# Editing a minibinder against a louse von Hippel-Lindau protein

The target is the von Hippel-Lindau disease tumour suppressor beta domain-containing protein from Anoplura.

Target sequence: MLPIRSVNYTESAYVQFQNKTNRKVDILWVNYVGDLKKYGTLQPHESVNVDTYKTHPWIFIDPETGVKMKVGASTIFYPISNAEVVQRLRLNTQRTIRIPIPIRLPLFTLQQISLHSVFSMIKDINDIENLELPLILKQEILKFHQEKNEIISKYEW

Starting binder: MRRLVVDDPVLAEWLRRNAALAVLPPDDPGEPVLLVDPDGRPVRDARGRPIYILVPRPADEAAQ

Backbone model:
């Protein structure tokens, strides 16, 4: 399958990214070669207006856990062009239509929520060995650490 | 409140999957517009909440 990337800048799209979580959210633009570029960070419940283009993918990461956030059921957001919105709404004039886009936490079990919370509090990953938790849960937290480092290293240079 | 009819199923599905209720910051010049189906009922997201879009107010449009 083809890697995701921005293709062109011919069709403007206007969005408002809304952080609907109690977590910080890094807003990442996927550029023309498929690299992740940090556009900004939304504090809990913060919103930002973004002018973008059809074909430009966006990804949202909790910088403290490395968790990919969701827009609807997906972790990758593809804008709809303003021209397509205007056309499908049957508007007679060219208008800038800004579409609110909520960013939410993925669905987790109660155990997963608790483990991510514990992980977010750990400053030194080696302290996991001292936690009074079953080994399998410690292994899950170590897996979170590895996954966070993999994703964060792609855009935090 | 202003309303816009969504009678295009491609746009309606896209909005249901991706869009949400508008939340305006205090200094946002845009006007929320409720999206409705041809029967006049609100178009709703996957959580059952009405969908709004943000349209520039007339003064903002004149500035363009």
């Amino acid at each position: 399958m083809l890697p995701i990337r921005s293709v062109n800048y011919t069709e403007s799209a206007y969005v408002q990214f809304q952080n609907k979580t109690n977590r910080k959210v890094d807003i990442l633009w996927v550029n023309y070669v498929g690299d992740l570029k940090k556009y900004g960070t939304l504090q809990p419940h913060e919103s930002v207006n973004v002018d973008t283009y059809k074909t430009h993918p966006w990804i949202f990461i909790d910088p403290e856990t490395g968790v990919k956030m969701k827009v609807g059921a997906s972790t990758i957001f593809y804008p709809i062009s303003n021209a397509e919105v205007v056309q499908r709404l049957r508007l007679n004039t060219q208008r800038t239509i800004r579409i609110p886009i909520p960013i939410r936490l993925p669905l987790f079990t109660l155990q997963q929520i608790s483990l991510h919370s514990v992980f977010s509090m750990i400053k030194d990953i080696n302290d996991i060995e001292n936690l009074e938790l079953p080994l399998i849960l410690k292994q899950e937290i170590l897996k979170f650490h590895q996954e966070k480092n993999e994703i964060i290293s792609k855009y935090e240079w | 409140m202003r309303r816009l009819v969504v009678d295009d199923p491609v746009l309606a599905e896209w909005l249901r999957r991706n869009a949400a209720l508008a939340v305006l910051p205090p200094d946002d010049p845009g006007e929320p517009v409720l999206l409705v189906d041809p029967d006049g009922r609100p178009v709703r997201d996957a959580r059952g909440r009405p969908i709004y879009i943000l349209v520039p107010r007339p003064a903002d449009e004149a500035a363009q």

All structures and outcomes here are computed predictions, and none comes from an experiment.

## The end of helix 1 and nearby loops

What does R17Q+V43F do to the starting binder, which is the first running best? R17, in helix 1, only brushes target V71 and G72, and the loop residue V43 has no lasting contact. The variant scores below the running best. It cannot be placed reliably on the target, and the old contacts are too slight to explain why.

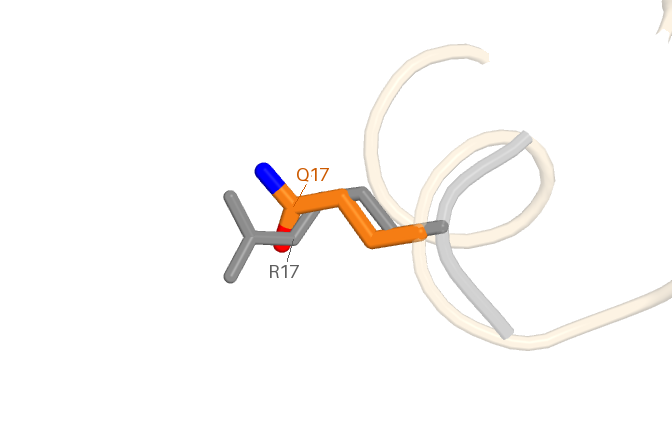
R17Q has no target residue near enough to draw; close-ups show the old side chain in gray, the new in orange and any target residues in blue. Throughout, dashed lines are the polar contacts of just the one model drawn; a bond that most other predictions lack is treated as absent in the text.

How does A22P+V43F compare? The binder's A22 lies in a loop, grazing target Q18 and P100, while V43 makes no regular contact. This variant is expected to be a weaker binder. Its position is uncertain. Proline may constrain the loop, though the shared V43F could equally be responsible.

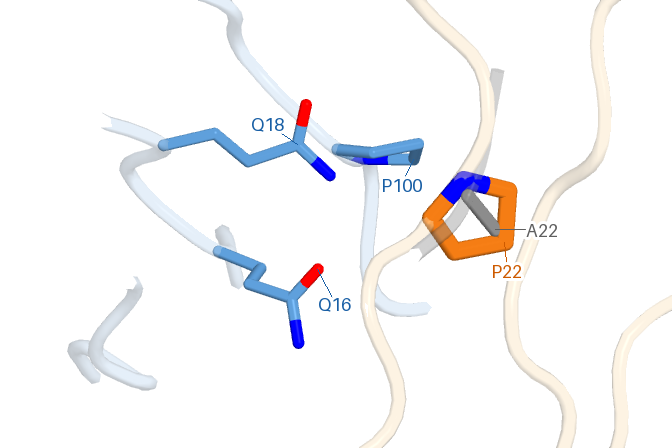
A22P is shown with target Q16, Q18 and P100.

What follows from A19Y+R47E? Both are loop positions: A19 lightly meets target I99 through P102, and R47 rests against target R104 despite their like charges. The pair is predicted to be very damaging. No dependable pose emerges. Glutamate should suit a neighbouring arginine, so the bulk of tyrosine is a plausible suspect, but neither edit is tested alone.

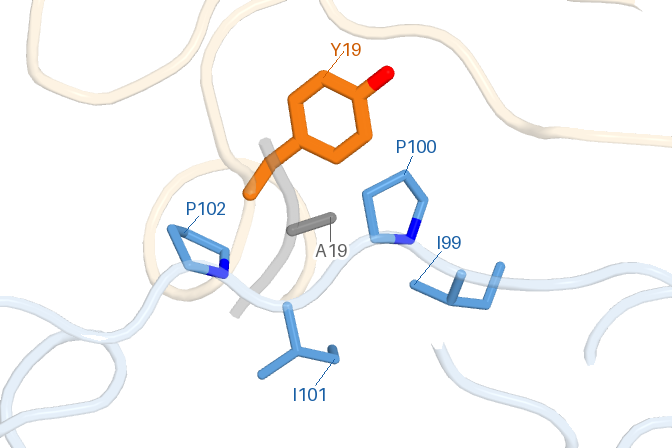
A19Y appears beside target I99, P100, I101 and P102.

What about D8H+A22T? D8, just before helix 1, lies against target R88 and forms a salt bridge with it; A22 skims target Q18 and P100. The variant scores far below the running best. Its contacts are unresolved, but mostly neutral histidine would probably forfeit the attraction to R88.

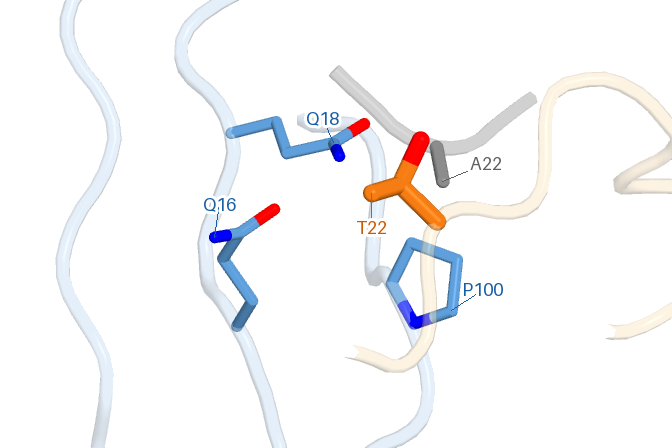
A22T is drawn with target Q16, Q18 and P100.

## Strand 2 and the loop after helix 1

How does the binder fare with L21S+I53K? The loop residue L21 hardly reaches target Q18 and P100, while I53, in strand 2, sits against target I97. The edits are expected to hurt. The model finds no convincing arrangement, perhaps because lysine brings a charge to a hydrophobic contact.

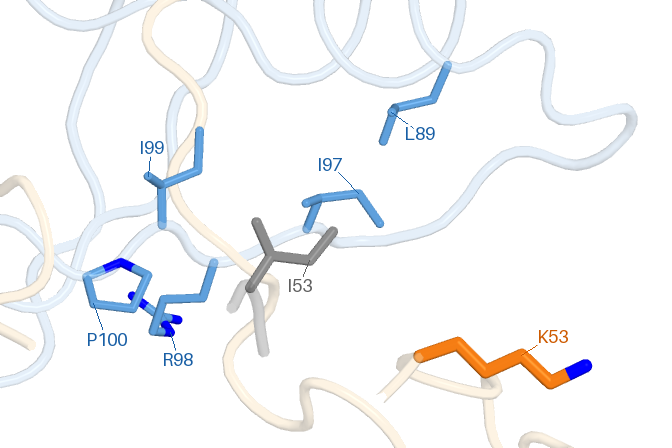
I53K, overlaid on the earlier pose, is shown with target L89 and I97 through P100.

What is the effect of V23P+L54V? V23, in the loop, brushes target Q16, Q18 and K20. L54, in strand 2, leans on target R98 and shares a backbone hydrogen bond with it. The variant is predicted to bind more weakly. With its placement in doubt, one can only suggest that valine reaches R98 less well or that proline distorts the loop.

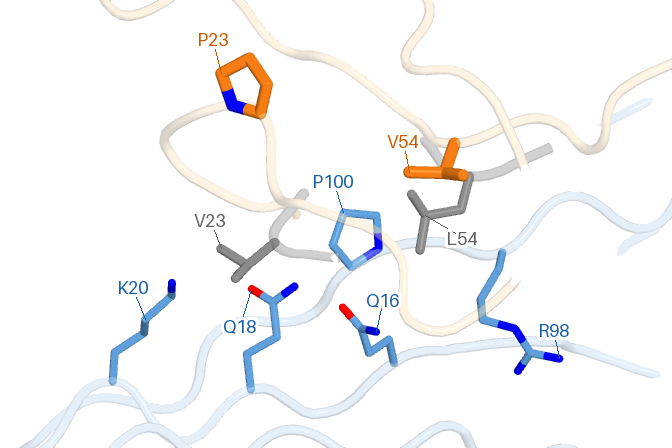
L54V and V23P appear with target Q16, Q18, K20, R98 and P100.

Where does R49F+L54F land? The binder's loop residue R49 sits near the like-charged target R104, and L54 holds target R98 through side chain and backbone. It scores below the running best. No trustworthy complex results. Removing a repulsion is evidently not enough here, and position 54 may fit leucine better than either valine or a ring.

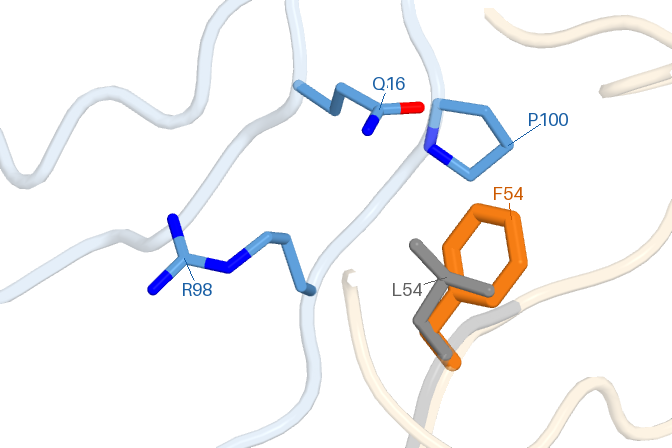
L54F is drawn beside target Q16, R98 and P100.

How does V23Y+E61Q turn out? V23 lies at the margin of target Q16, Q18 and K20, and E61, in helix 2, forms a salt bridge with target R95. A weaker binder is expected. The pose is unsettled. Glutamine gives up the charge and tyrosine adds bulk, and their effects cannot be separated.

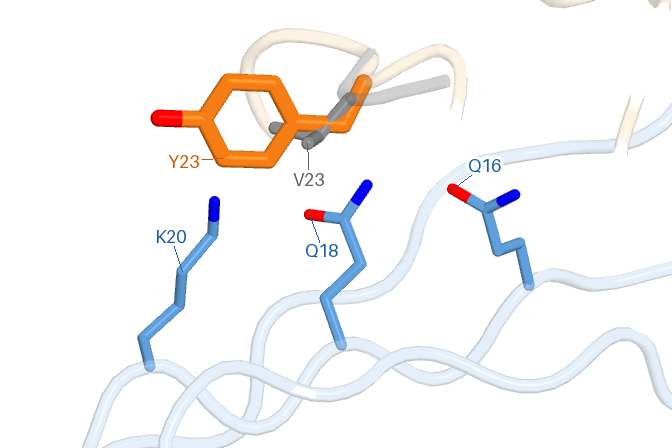
V23Y is shown with target Q16, Q18 and K20.

## Helix 1 and its flanks

What happens with L11V+A22T? L11, in helix 1, nestles against target R88 and L89, while A22 just reaches target Q18 and P100. These edits are expected to hurt badly. The binder has no clear placement. Valine is shorter and less suited to helices than leucine, though A22T, now in a second large loss, may also contribute.

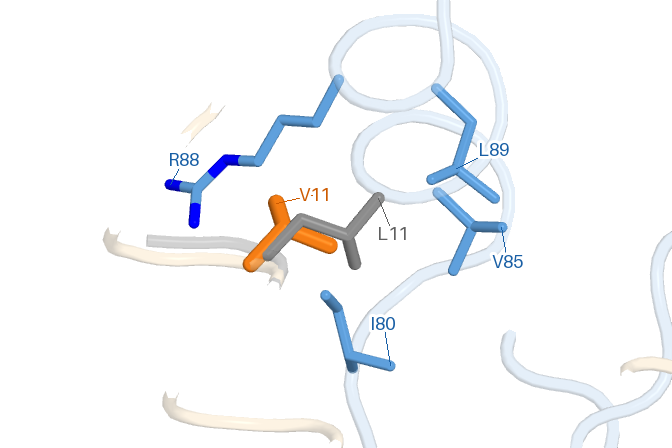
L11V appears with target I80, V85, R88 and L89.

What comes of D8H+N18R? D8 pairs with target R88, and N18, in helix 1, rests on target F77. The variant is predicted to bind much more weakly. Its contacts cannot be assigned. Losing an acid and adding a base plausibly suits this arginine-bearing surface poorly.

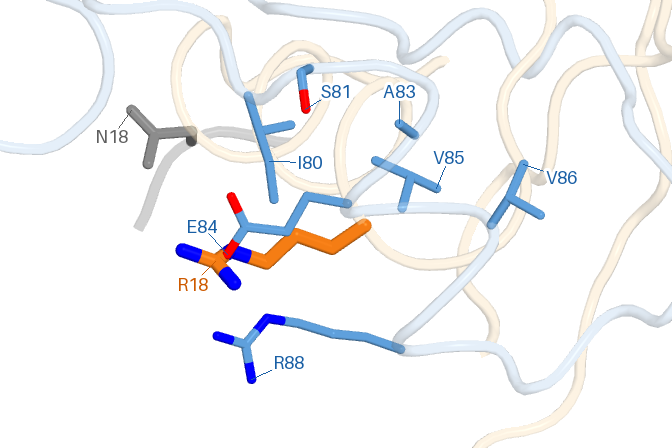
N18R, superposed on the earlier pose, is shown with target I80, S81, A83 through V86, and R88.

How does A22W+Q64H score? A22 grazes target Q18 and P100, and Q64, the binder's last residue, has no stable contact. It scores below the running best. No reliable pose is found. Proline, threonine and tryptophan at position 22 have all accompanied losses, hinting at a preference for alanine, but always with a second edit present.

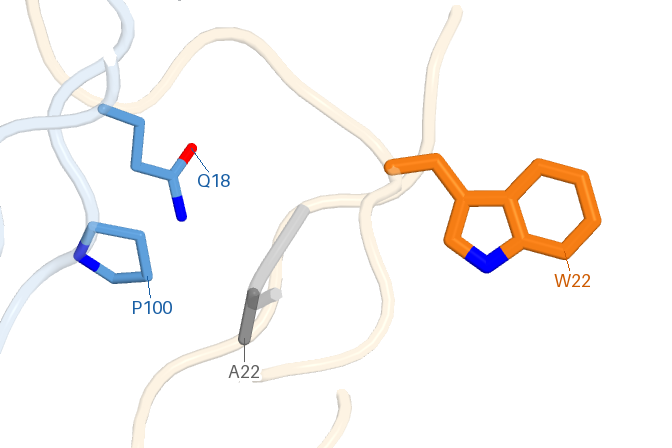
A22W is overlaid on the earlier pose beside target Q18 and P100.

What does D8E+A20L change? D8 makes the salt bridge to target R88. The loop residue A20 touches target P102 and forms a backbone hydrogen bond with target P100. The combination is predicted to be highly damaging. The fit is left undetermined. Glutamate keeps the charge, so either aspartate's shorter reach matters or leucine crowds the close backbone approach.

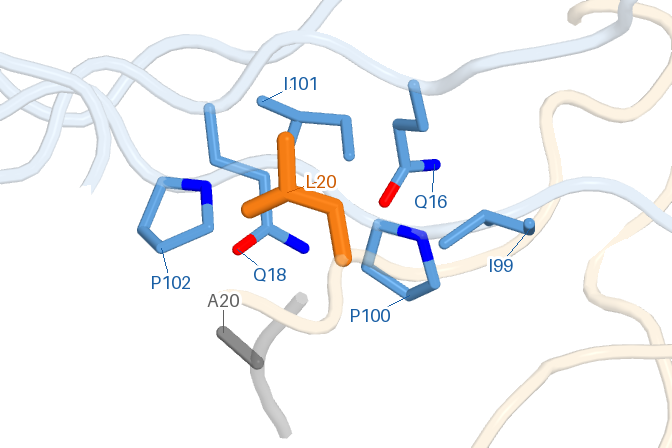
A20L, laid onto the earlier pose, appears with target Q16, Q18 and I99 through P102.

## Helices 1 and 2

What results from R17K+E61K? R17 skims target V71 and G72, while E61 pairs with target R95. The variant is expected to be a weaker binder. It lacks a credible pose. The first edit conserves charge, whereas the second reverses it and could repel R95.

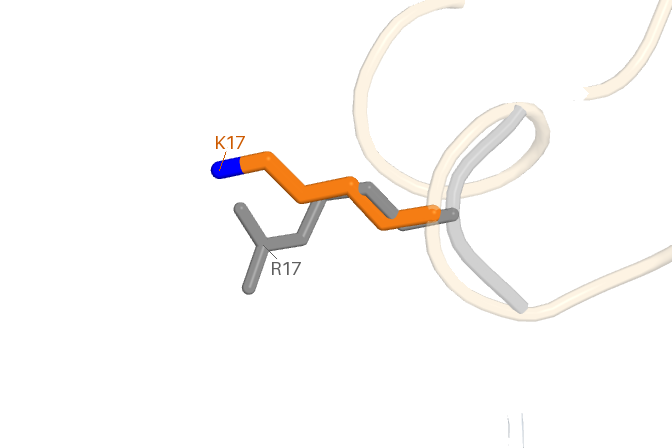
R17K is shown with no target residue close enough to draw.

How does V10D+E61W compare? V10, in helix 1, lies against target R88, and E61 has its salt bridge to target R95. The pair is expected to hurt. Where the binder sits is unclear. Aspartate could attract R88, but it also sacrifices nonpolar contact and favors helices poorly; tryptophan's share of the loss is unknown.

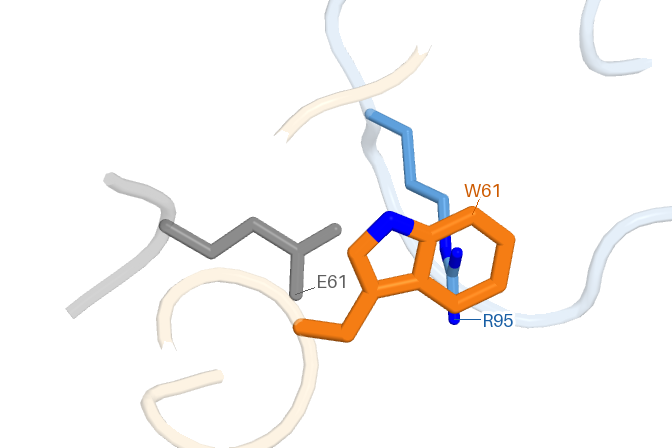
E61W is superposed on the earlier pose next to target R95.

What is the outcome of R17Q+E61M? Again, R17 is on the fringe of target V71 and G72, and E61 bridges to target R95. The variant scores far above the starting design and becomes the running best, so both edits carry forward.

Q17 still only brushes the same residues, and M61 has no persistent contact. The pose shifts, however. Binder L35 now meets target I97, binder V36 forms a backbone hydrogen bond with target R98, and binder P38 rests on target Y14. Binder R2 and R47 move away from the like charges of target R95 and R104, while binder D7 stops packing against target R90.

The gain probably comes from this rearrangement, which the edited residues' own contacts do not explain. The E61 salt bridge is dispensable here, so its loss alone is an unlikely explanation for the earlier results with glutamine, lysine and tryptophan. Neither edit can take sole credit.

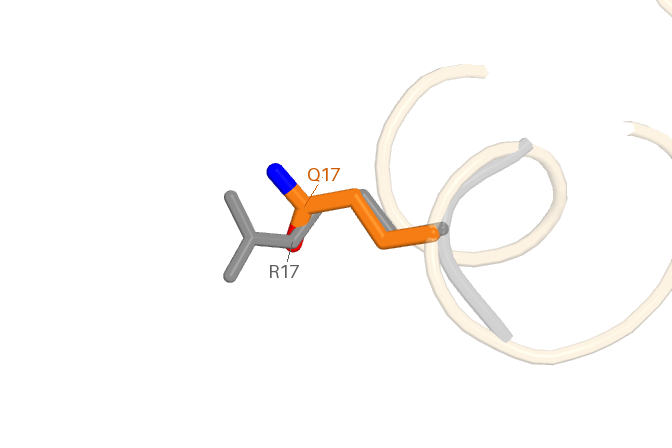
R17Q is drawn alone because no target residue lies near enough.

## Around target Y14, L89 and R95 to I99

What does P38R+V43F do to this running best? In the binder's loop, P38 touches target Y14 and T96 and has a backbone hydrogen bond to target R98. V43 now lies against target R95. The variant is predicted to bind far more weakly. No firm pose is obtained. Every variant with V43F has lost ground, suggesting that the ring fits this loop poorly, though P38R could also be involved.

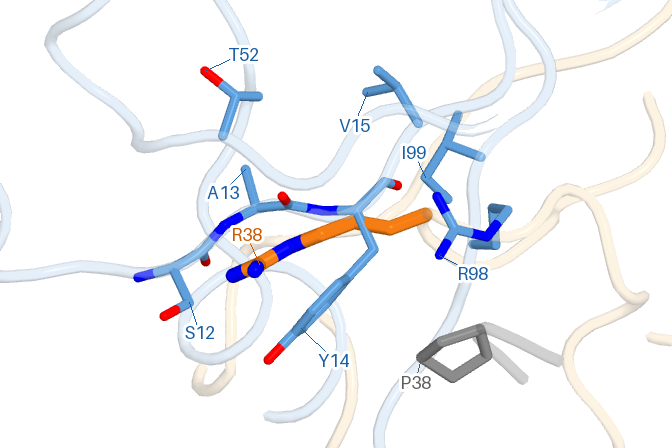
P38R, overlaid on the earlier pose, appears with target S12 through V15, T52, R98 and I99.

How does L15I+I53L fare? L15, in helix 1, grazes target I99, and I53, in strand 2, now only brushes target L89. The variant scores well below the running best. Its placement is unreliable, and such faint contacts do not explain the drop. Leucine generally favors helices and isoleucine strands, so the swaps may disturb the binder's own fold.

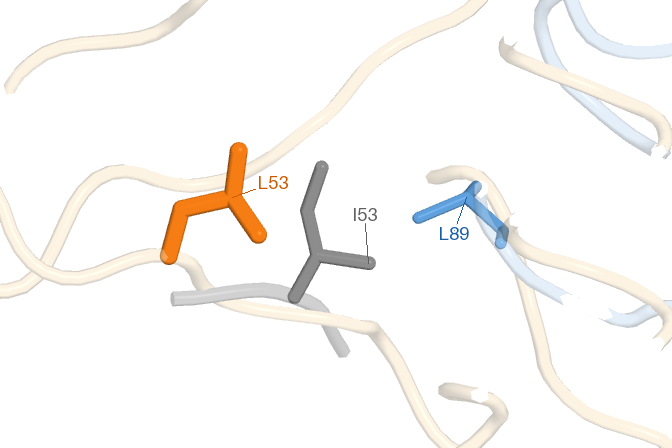
I53L is laid onto the earlier pose beside target L89.

What happens with L21V+P38R? The loop residue L21 has no consistent contact in this pose, while P38 engages target Y14, T96 and R98. The variant is predicted to bind much more tightly and becomes the running best.

V21 likewise stays clear of the target. R38 keeps the contacts with target Y14, T96 and R98, and adds a salt bridge to target D51 and a backbone hydrogen bond to target T96. Binder V43 also gains contact with target I97. Arginine's reach to D51 plausibly outweighs its closeness to the positive R98, although L21V may contribute. Because P38R also appeared in a large loss alongside V43F, any benefit seems to depend on the rest of the binder.

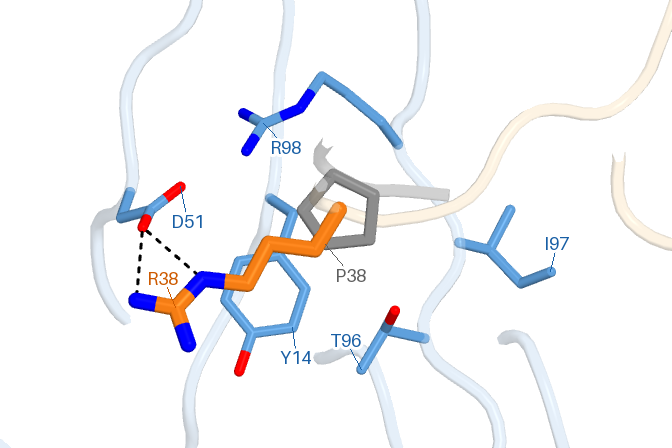
P38R is shown with target Y14, D51, T96, I97 and R98.

## The whole interface

The best design overall carries R17Q+L21V+P38R+E61M. It scores far above the start, and its interface is predicted with confidence.

Final binder: MRRLVVDDPVLAEWLRQNAAVAVLPPDDPGEPVLLVDRDGRPVRDARGRPIYILVPRPADMAAQ

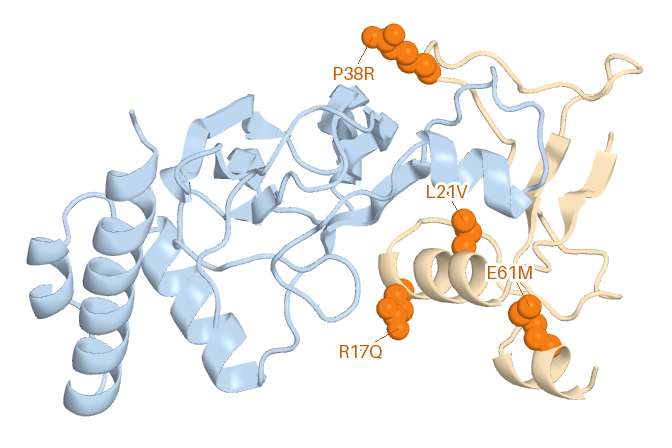
The final complex shows the target in pale blue and the binder in pale orange, with changed side chains as orange spheres.

The predictions favor acids at binder positions 7 and 8, pairing with target R90 and R88, with nonpolar L4, V6, V10 and L11 covering target R88 and L89. The large aromatic W14, never edited, spans target F77, I80, I99 and I101, while binder N18 adds contact with F77. A small residue at position 20 appears to suit the backbone approach to target P100.

Along target R95 to R98, the predictions favor a loop offering backbone hydrogen bonds from positions 36, 38 and 44, aliphatic side chains at 35 and 43, and an arginine at 38 that reaches target D51. Q17, V21 and M61 belong to the favored combination despite making little or no contact.

Since every edit comes paired with another, the cautions are tentative. The predictions argue against replacing D8, shortening L11, enlarging positions 19, 20 or 22, putting phenylalanine at 43, or swapping leucine and isoleucine at 15 and 53.